Student: How does a binder grip a surface that mixes acidic side chains and polar amides with only small hydrophobic patches? That is the problem at this site on a PepSY domain-containing protein from Rhodanobacteraceae.

The target sequence is: MKALFPLTLALTLGAFASTAATAQTQPMPTAATSSAAPQALTQQDILLQLQNQGYTHVEDLKFDEGMWRAHARSGDGRNVTVRVDPATGKAFTDKPVSKLNEDEIRAALETQGYTKVHDVDFKDGVWHAEAKNAAGKSVDLKVDPQTGRVLAVD

The starting minibinder, 83 residues long, is: MKYSKKTAKAIFSILIKAQGDLGGDIDEEKIRRYVRENKKLVDKKFFSVVKEEYLKENYLDEGSEEYKRARRILNIAEAVLEE

Predicted structure:
Amino acid sequence: MKALFPLTLALTLGAFASTAATAQTQPMPTAATSSAAPQALTQQDILLQLQNQGYTHVEDLKFDEGMWRAHARSGDGRNVTVRVDPATGKAFTDKPVSKLNEDEIRAALETQGYTKVHDVDFKDGVWHAEAKNAAGKSVDLKVDPQTGRVLAVD
Amino acid sequence: MKYSKKTAKAIFSILIKAQGDLGGDIDEEKIRRYVRENKKLVDKKFFSVVKEEYLKENYLDEGSEEYKRARRILNIAEAVLEE
């Protein structure tokens, strides 16, 4: 997974075309300053938050009616519209999505002792997988899309 | 190391994502618990892969707040291994 993070906190959104958006203007600088910028997250902060919550391919990010809104791809690979609280960075969607992607789910299962993981699929709000447990028995798993914890073993 | 570099990078990505939003404090105990529960997989080779590959692949500006946050998470996790 390649980072969608820009090189710096310069502004850069999908429509970002140039330098870094340095063309920007806001002060970058240091803005920095900004250290005094207190409470509301910047646009760059929102992009980072979306990435940390599993979204990629973020496009058309704009501030609308008190929230940030964008189109993005969730960890489970679907395209969704996401809204983000400007104070907290918390993201909301209309449909259940996964924070973790398939590779992360496989890794999480590996860390929990499962092997031969296959048939990994996100449906009905959870990940499903087939794997062998530590005893070598094939089991069907339901996995939490936000943490990678196994919720059920059949 | 019993798992691939790809798996190591995915595990660290999970740790990053588990910390939630940028505006919140890092939950150090959650990181410590994860590392303690996964000591066989989160070892010195794991941290080497994160430092040498993951951070370089995912953060191009080491002065950025996102890089600093990732480094703090990494330092907390690595300290558990040294315990």

Tutor: Polar groups give up water when buried, so they need new partners. In the starting design, helix 1 lies along the target's stretch from Lys99 to Thr111, while the following loop and helix 4 reach the target around Leu48 and Gln49. However plausible they seem, all the structures and binding effects here are computed, not measured.

Student: What happens with the binder mutations glutamate 57 to aspartate, asparagine 58 to methionine and leucine 60 to lysine?

Tutor: Predicted affinity falls sharply. None of these positions holds the target firmly before or after. The binder shifts and its Thr7 leaves the target's Ala107, but new hydrogen bonds form elsewhere, so the contacts explain little.

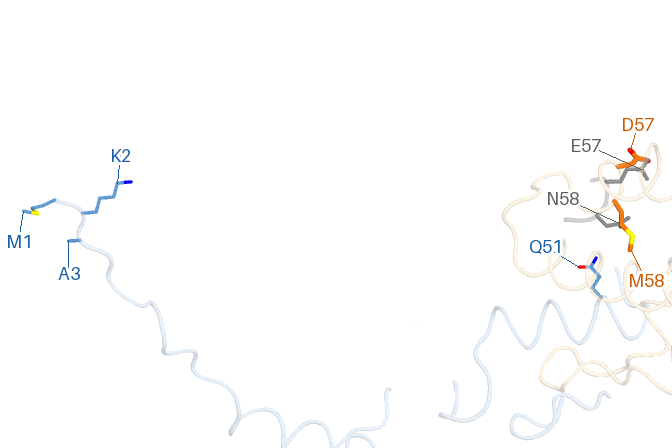
Asparagine 58 to methionine and glutamate 57 to aspartate, with old side chains gray, new ones orange, and target residues Met1, Lys2, Ala3 and Gln51 blue. In every panel, a dashed line is a polar contact in that particular model; only those that persist from model to model count as bonds in the text.

Student: What about lysine 6 to alanine, threonine 7 to arginine and tyrosine 34 to arginine?

Tutor: This candidate scores far below the start, with no reliable binding arrangement. Alanine cannot replace Lys6's salt bridge to the target's Asp103, and arginine may be too long for Thr7's place against the target's Ala107 and Glu110.

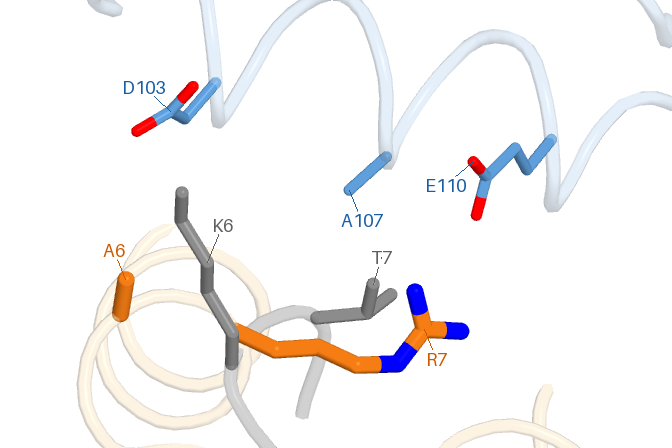
Threonine 7 to arginine and lysine 6 to alanine, with target residues Asp103, Ala107 and Glu110.

Student: And isoleucine 11 to lysine, serine 13 to valine and leucine 22 to alanine?

Tutor: It comes out far behind in the prediction and cannot be placed with confidence. Originally, Ile11 rests on the target's Thr111, Ser13 hydrogen-bonds to its Glu104, and Leu22 covers its Leu48. Adding a charge, removing a hydroxyl and shortening a hydrophobic side chain plausibly undermine those respective contacts.

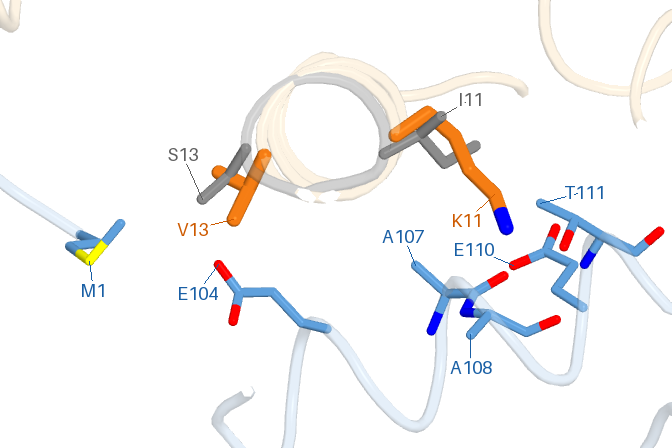
Isoleucine 11 to lysine and serine 13 to valine, laid onto the earlier pose, with target residues including Glu104 and Thr111.

Student: How about isoleucine 16 to threonine, leucine 60 to tryptophan and glutamate 66 to phenylalanine?

Tutor: It underperforms badly in silico. Both new aromatic side chains lie against the target's Leu48, and Thr16 hydrogen-bonds to the target's Asn52, but the binder sits differently. Attractive local contacts apparently need not add up to a better interface.

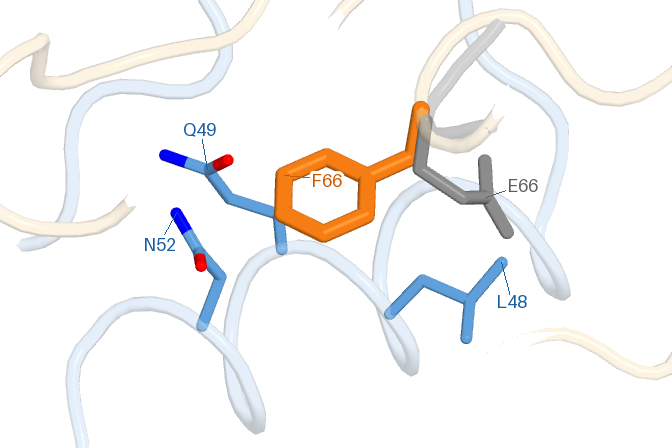
Glutamate 66 to phenylalanine, with the old binder laid onto the new pose beside target residues Leu48, Gln49 and Asn52.

Student: What comes of isoleucine 14 to valine, aspartate 61 to asparagine and glutamate 66 to aspartate?

Tutor: Predicted affinity falls steeply. Ile14 spans the target's Leu100, Glu104 and Ala108, whereas valine reaches only Glu104. Asp66 merely grazes the target's Leu48, and the binder's Thr7 loses its contacts. Even conservative mutations may be costly where reach matters.

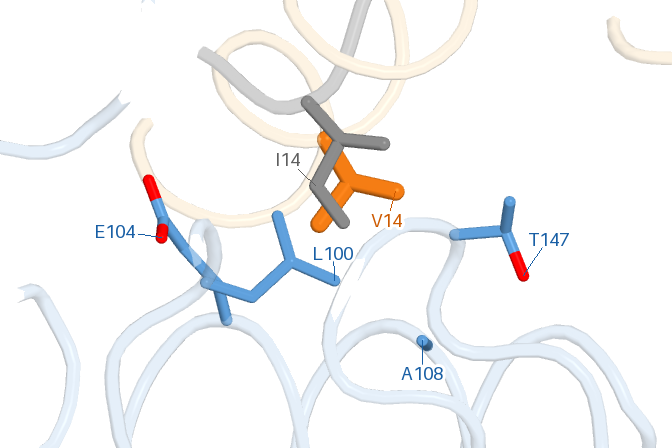
Isoleucine 14 to valine, with target residues Leu100, Glu104, Ala108 and Thr147.

Student: And tyrosine 3 to lysine, tyrosine 34 to histidine and leucine 41 to serine?

Tutor: That scores below the start. Leu41 leans on the target's Thr111, and serine, probably too small, loses that contact. The binder shifts, and its Lys17 no longer lies snugly against the target's Glu104.

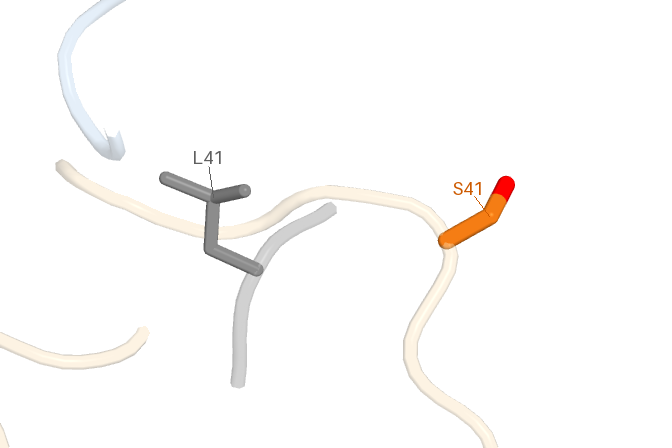
Leucine 41 to serine, with the old binder laid onto the new pose.

Student: What of serine 13 to methionine, glutamate 57 to aspartate and aspartate 61 to serine?

Tutor: Predicted affinity falls a long way, and the binder's placement becomes uncertain. Methionine lacks the hydroxyl that Ser13 offers the target's Glu104. That may matter, though Asp57 also appears in an earlier poor candidate.

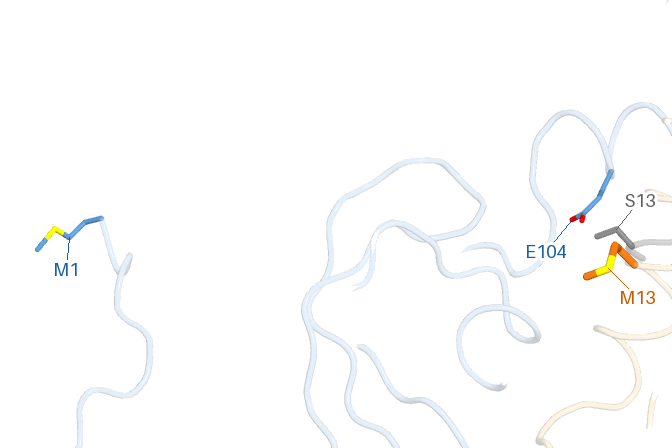
Serine 13 to methionine, with target residues Met1 and Glu104.

Student: What about tyrosine 3 to arginine, glutamate 37 to tryptophan and leucine 41 to threonine?

Tutor: This candidate comes out behind in the prediction. Like Ser41, Thr41 loses the target's Thr111, which the new Trp37 only brushes. Position 41 may need bulk, although both candidates also replace the binder's Tyr3.

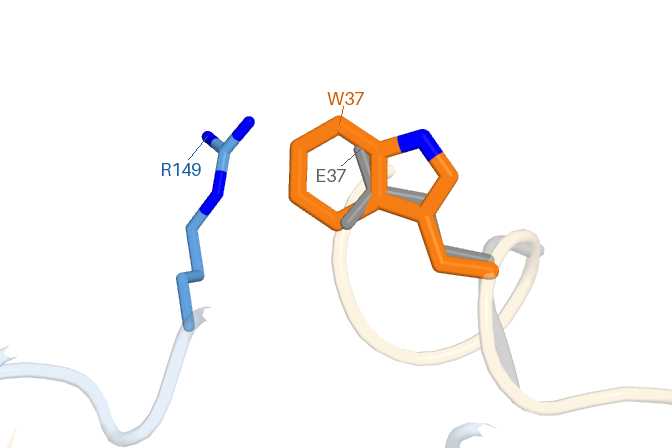
Glutamate 37 to tryptophan, with the old binder laid onto the new pose beside target residue Arg149.

Student: And glycine 20 to proline, leucine 60 to lysine and arginine 69 to lysine?

Tutor: It outperforms the start in silico and becomes the working design, carrying all three mutations. None of the new residues steadily touches the target, and the binder's Ile14 slips off the target's Leu100, so contacts do not explain the gain. Proline might stiffen the loop, but its effect is not isolated.

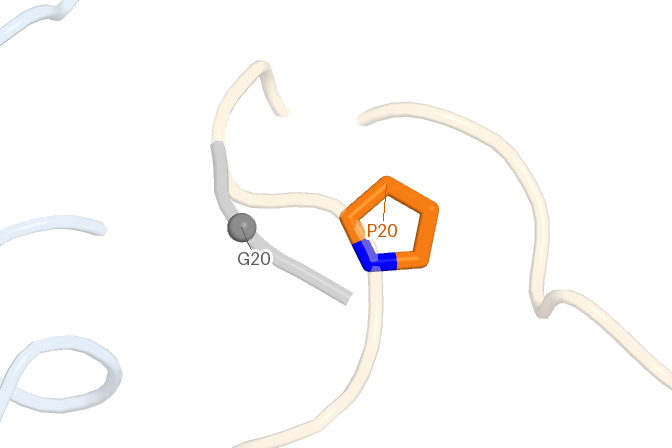
Glycine 20 to proline in close-up.

Student: What happens with leucine 41 to tyrosine, leucine 55 to phenylalanine and glutamate 82 to asparagine?

Tutor: Predicted affinity rises, and all three join the working design. Tyr41 keeps leucine's contact with the target's Thr111, while also lying against its Glu110 and hydrogen-bonding to that residue's backbone. The binder's Ile14 regains the target's Leu100, and binder Glu66 hydrogen-bonds to target Gln51. Positions 55 and 82 make no lasting contact, so tyrosine is the likeliest contributor, though unproven.

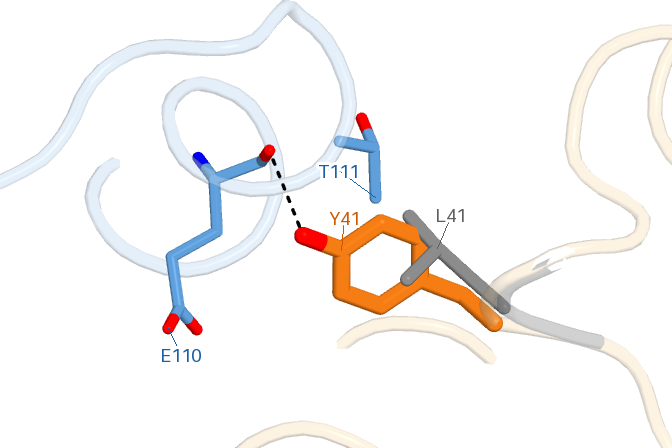
Leucine 41 to tyrosine, with the old binder laid onto the new pose beside target residues Glu110 and Thr111.

Student: How about threonine 7 to histidine, isoleucine 14 to asparagine and tyrosine 54 to methionine?

Tutor: It scores far below the working design. His7 keeps threonine's partners, but Asn14 gives up the target's Leu100 and Ala108 while hydrogen-bonding to its Glu104 backbone. An amide is probably a poor match for that hydrophobic patch.

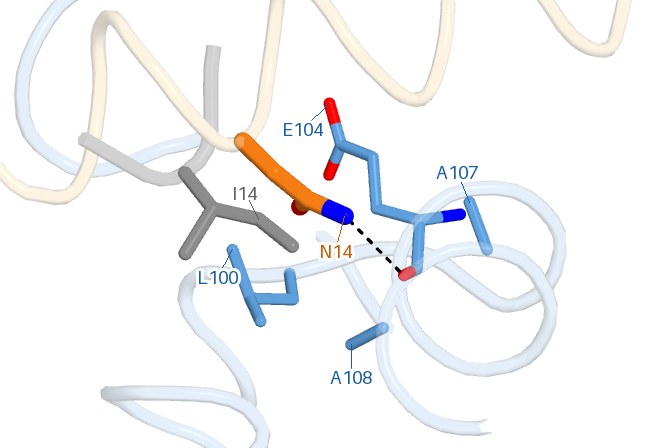
Isoleucine 14 to asparagine, with target residues Leu100, Glu104, Ala107 and Ala108.

Student: And isoleucine 11 to methionine, tyrosine 41 to phenylalanine and tyrosine 54 to isoleucine?

Tutor: This one underperforms in silico. Phe41 retains the target's Thr111 but loses both contacts with its Glu110, suggesting that tyrosine's hydroxyl matters. Met11 additionally reaches the target's Ala107, while the binder's Thr7 loses its hold, so the cost may be shared.

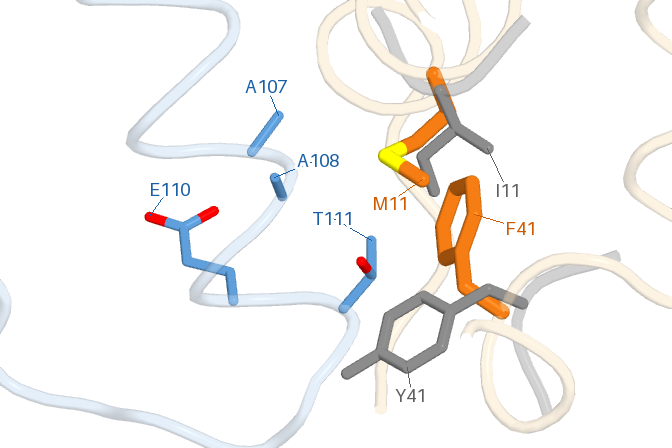
Isoleucine 11 to methionine and tyrosine 41 to phenylalanine, with target residues Ala107, Ala108, Glu110 and Thr111.

Student: What about threonine 7 to isoleucine, isoleucine 14 to alanine and aspartate 21 to lysine?

Tutor: Predicted affinity falls sharply. Ile7 cannot keep the hydrogen bond to the target's Glu110, Ala14 no longer reaches its Leu100 or Ala108, and Lys21 loses aspartate's hydrogen bond to its Gln53. Any of these losses could contribute.

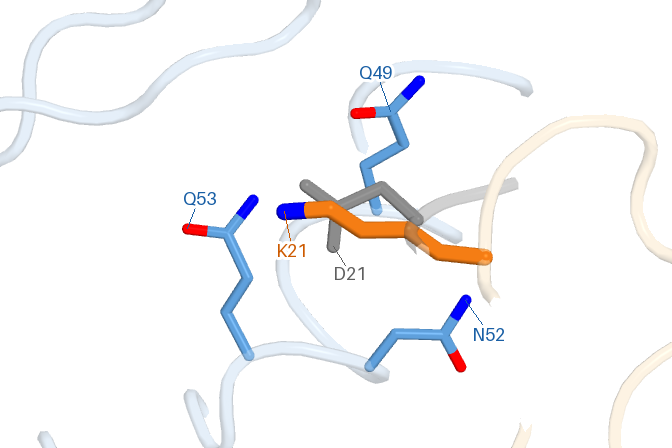
Aspartate 21 to lysine, with target residues Gln49, Asn52 and Gln53.

Student: And alanine 10 to valine, leucine 22 to glutamine and glutamate 66 to aspartate?

Tutor: It comes out far behind in the prediction, without a dependable docking position. Valine may crowd the target's Glu104, where alanine fits. Glutamine puts a polar group where leucine covers the target's Asp45, Leu48 and Gln49, and aspartate may be too short to bond with its Gln51.

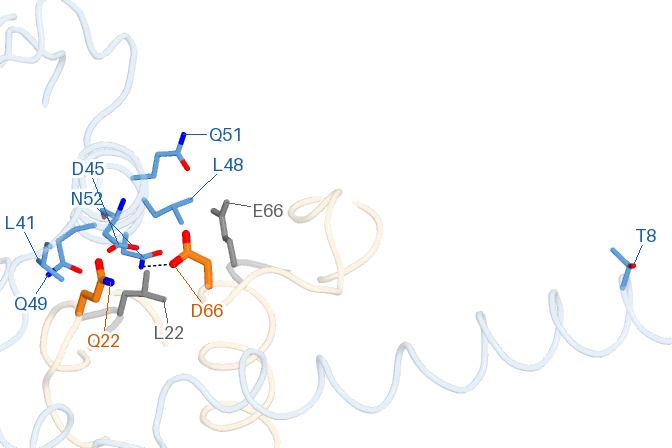
Leucine 22 to glutamine and glutamate 66 to aspartate, with target residues including Asp45, Leu48, Gln49 and Gln51.

Student: What comes of isoleucine 11 to proline, glutamate 57 to aspartate and asparagine 58 to glycine?

Tutor: The candidate underperforms severely in silico, and no convincing complex emerges. Of the three, only Ile11 holds the target in the working design, at Thr111. Proline in helix 1 and glycine in helix 3 may also destabilize the binder's fold.

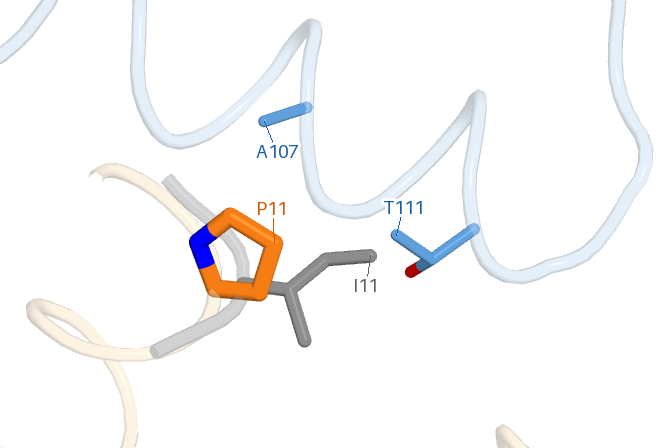
Isoleucine 11 to proline, with target residues Ala107 and Thr111.

Student: How about lysine 17 to tyrosine, tyrosine 54 to isoleucine and glutamate 57 to tryptophan?

Tutor: Predicted affinity falls steeply, leaving the binder's position unresolved. Lys17 forms a salt bridge with the target's Glu104, rests on its Leu100 and hydrogen-bonds to its Lys99 backbone. Tyrosine lacks the charge and flexibility that probably make this possible, though the other mutations could disturb helix 3.

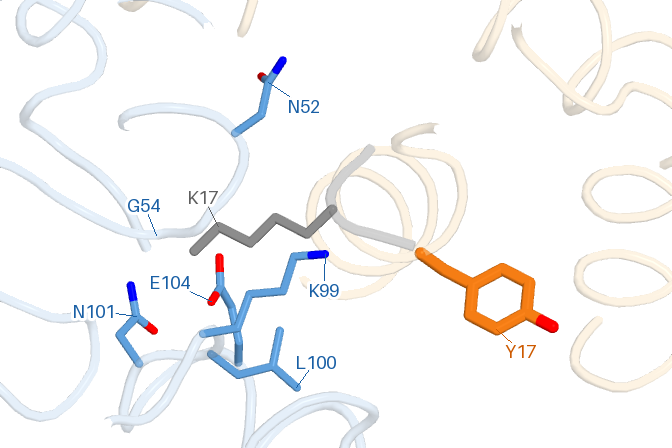
Lysine 17 to tyrosine, laid onto the earlier pose, with target residues including Lys99, Leu100 and Glu104.

Student: And aspartate 21 to glycine, leucine 22 to serine and asparagine 58 to phenylalanine?

Tutor: That scores below the working design. Both loop positions lose their packing, including leucine's against the target's Leu48. Their backbones now hydrogen-bond to the target's Gln49, which may soften the loss.

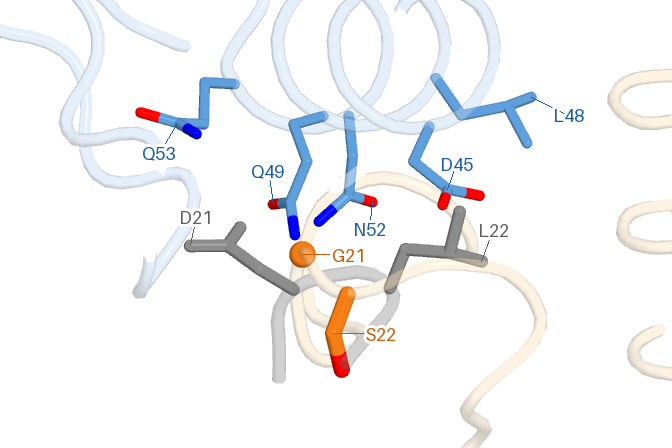
Leucine 22 to serine and aspartate 21 to glycine, with target residues including Asp45, Leu48, Gln49 and Gln53.

Student: What about serine 13 to histidine, lysine 60 to glutamate and lysine 69 to glycine?

Tutor: It comes out far behind in the prediction. His13 preserves serine's contacts with the target's Glu104, but the binder shifts, its Leu22 leaving the target's Leu48 and its Glu66 losing the bond to target Gln51. Glycine may loosen helix 4, though the cause is unclear.

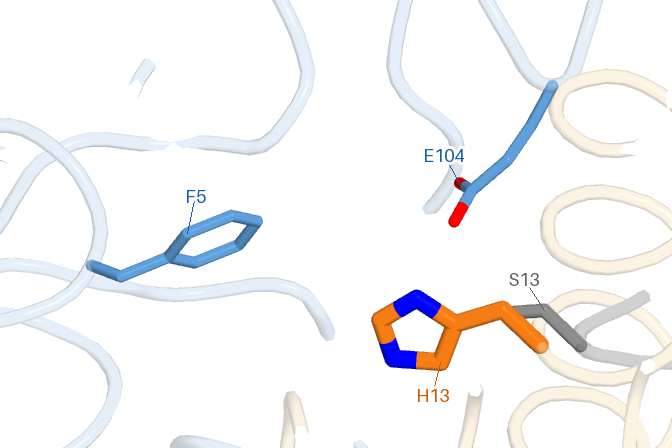
Serine 13 to histidine, with target residues Phe5 and Glu104.

Student: Which design is best overall?

Tutor: The working design with Pro20, Tyr41, Phe55, Lys60, Lys69 and Asn82. It scores far above the start, with a confidently predicted interface.

Its sequence is: MKYSKKTAKAIFSILIKAQPDLGGDIDEEKIRRYVRENKKYVDKKFFSVVKEEYFKENYKDEGSEEYKKARRILNIAEAVLNE

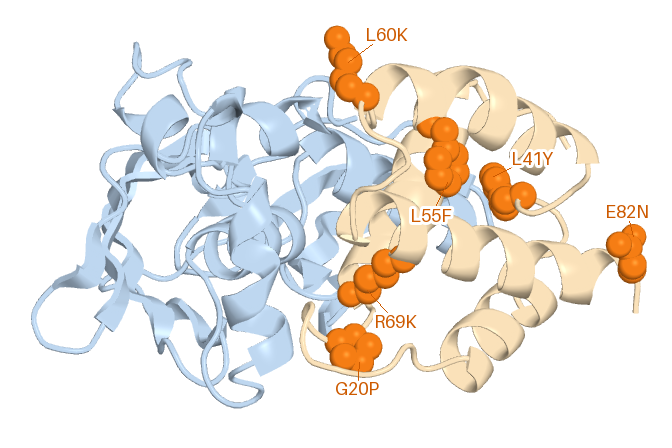
The final complex, with the target pale blue, the binder pale orange and side chains that differ from the start as orange spheres.

Student: So what does this target want from a binder?

Tutor: The predictions favor a helix that answers the target's acids: Lys6 for its Asp103, Ser13 and Lys17 for its Glu104, and Thr7 for its Glu110. Among these binder residues sit a small Ala10 and hydrophobic Ile11 and Ile14, the latter large enough to span the target's Leu100 and Ala108. Beside that helix, they favor Tyr41, offering both a ring and a hydroxyl. Around the target's Leu48, they favor the binder's hydrophobic Leu22, with Asp21 and Glu66 bonding to nearby target glutamines.

Because the mutations come in groups, each preference is an inference. Still, the predictions argue against smaller or polar residues at binder positions 14 and 22, small ones at 41, removing the salt-bridging lysines, and putting proline or glycine inside helices.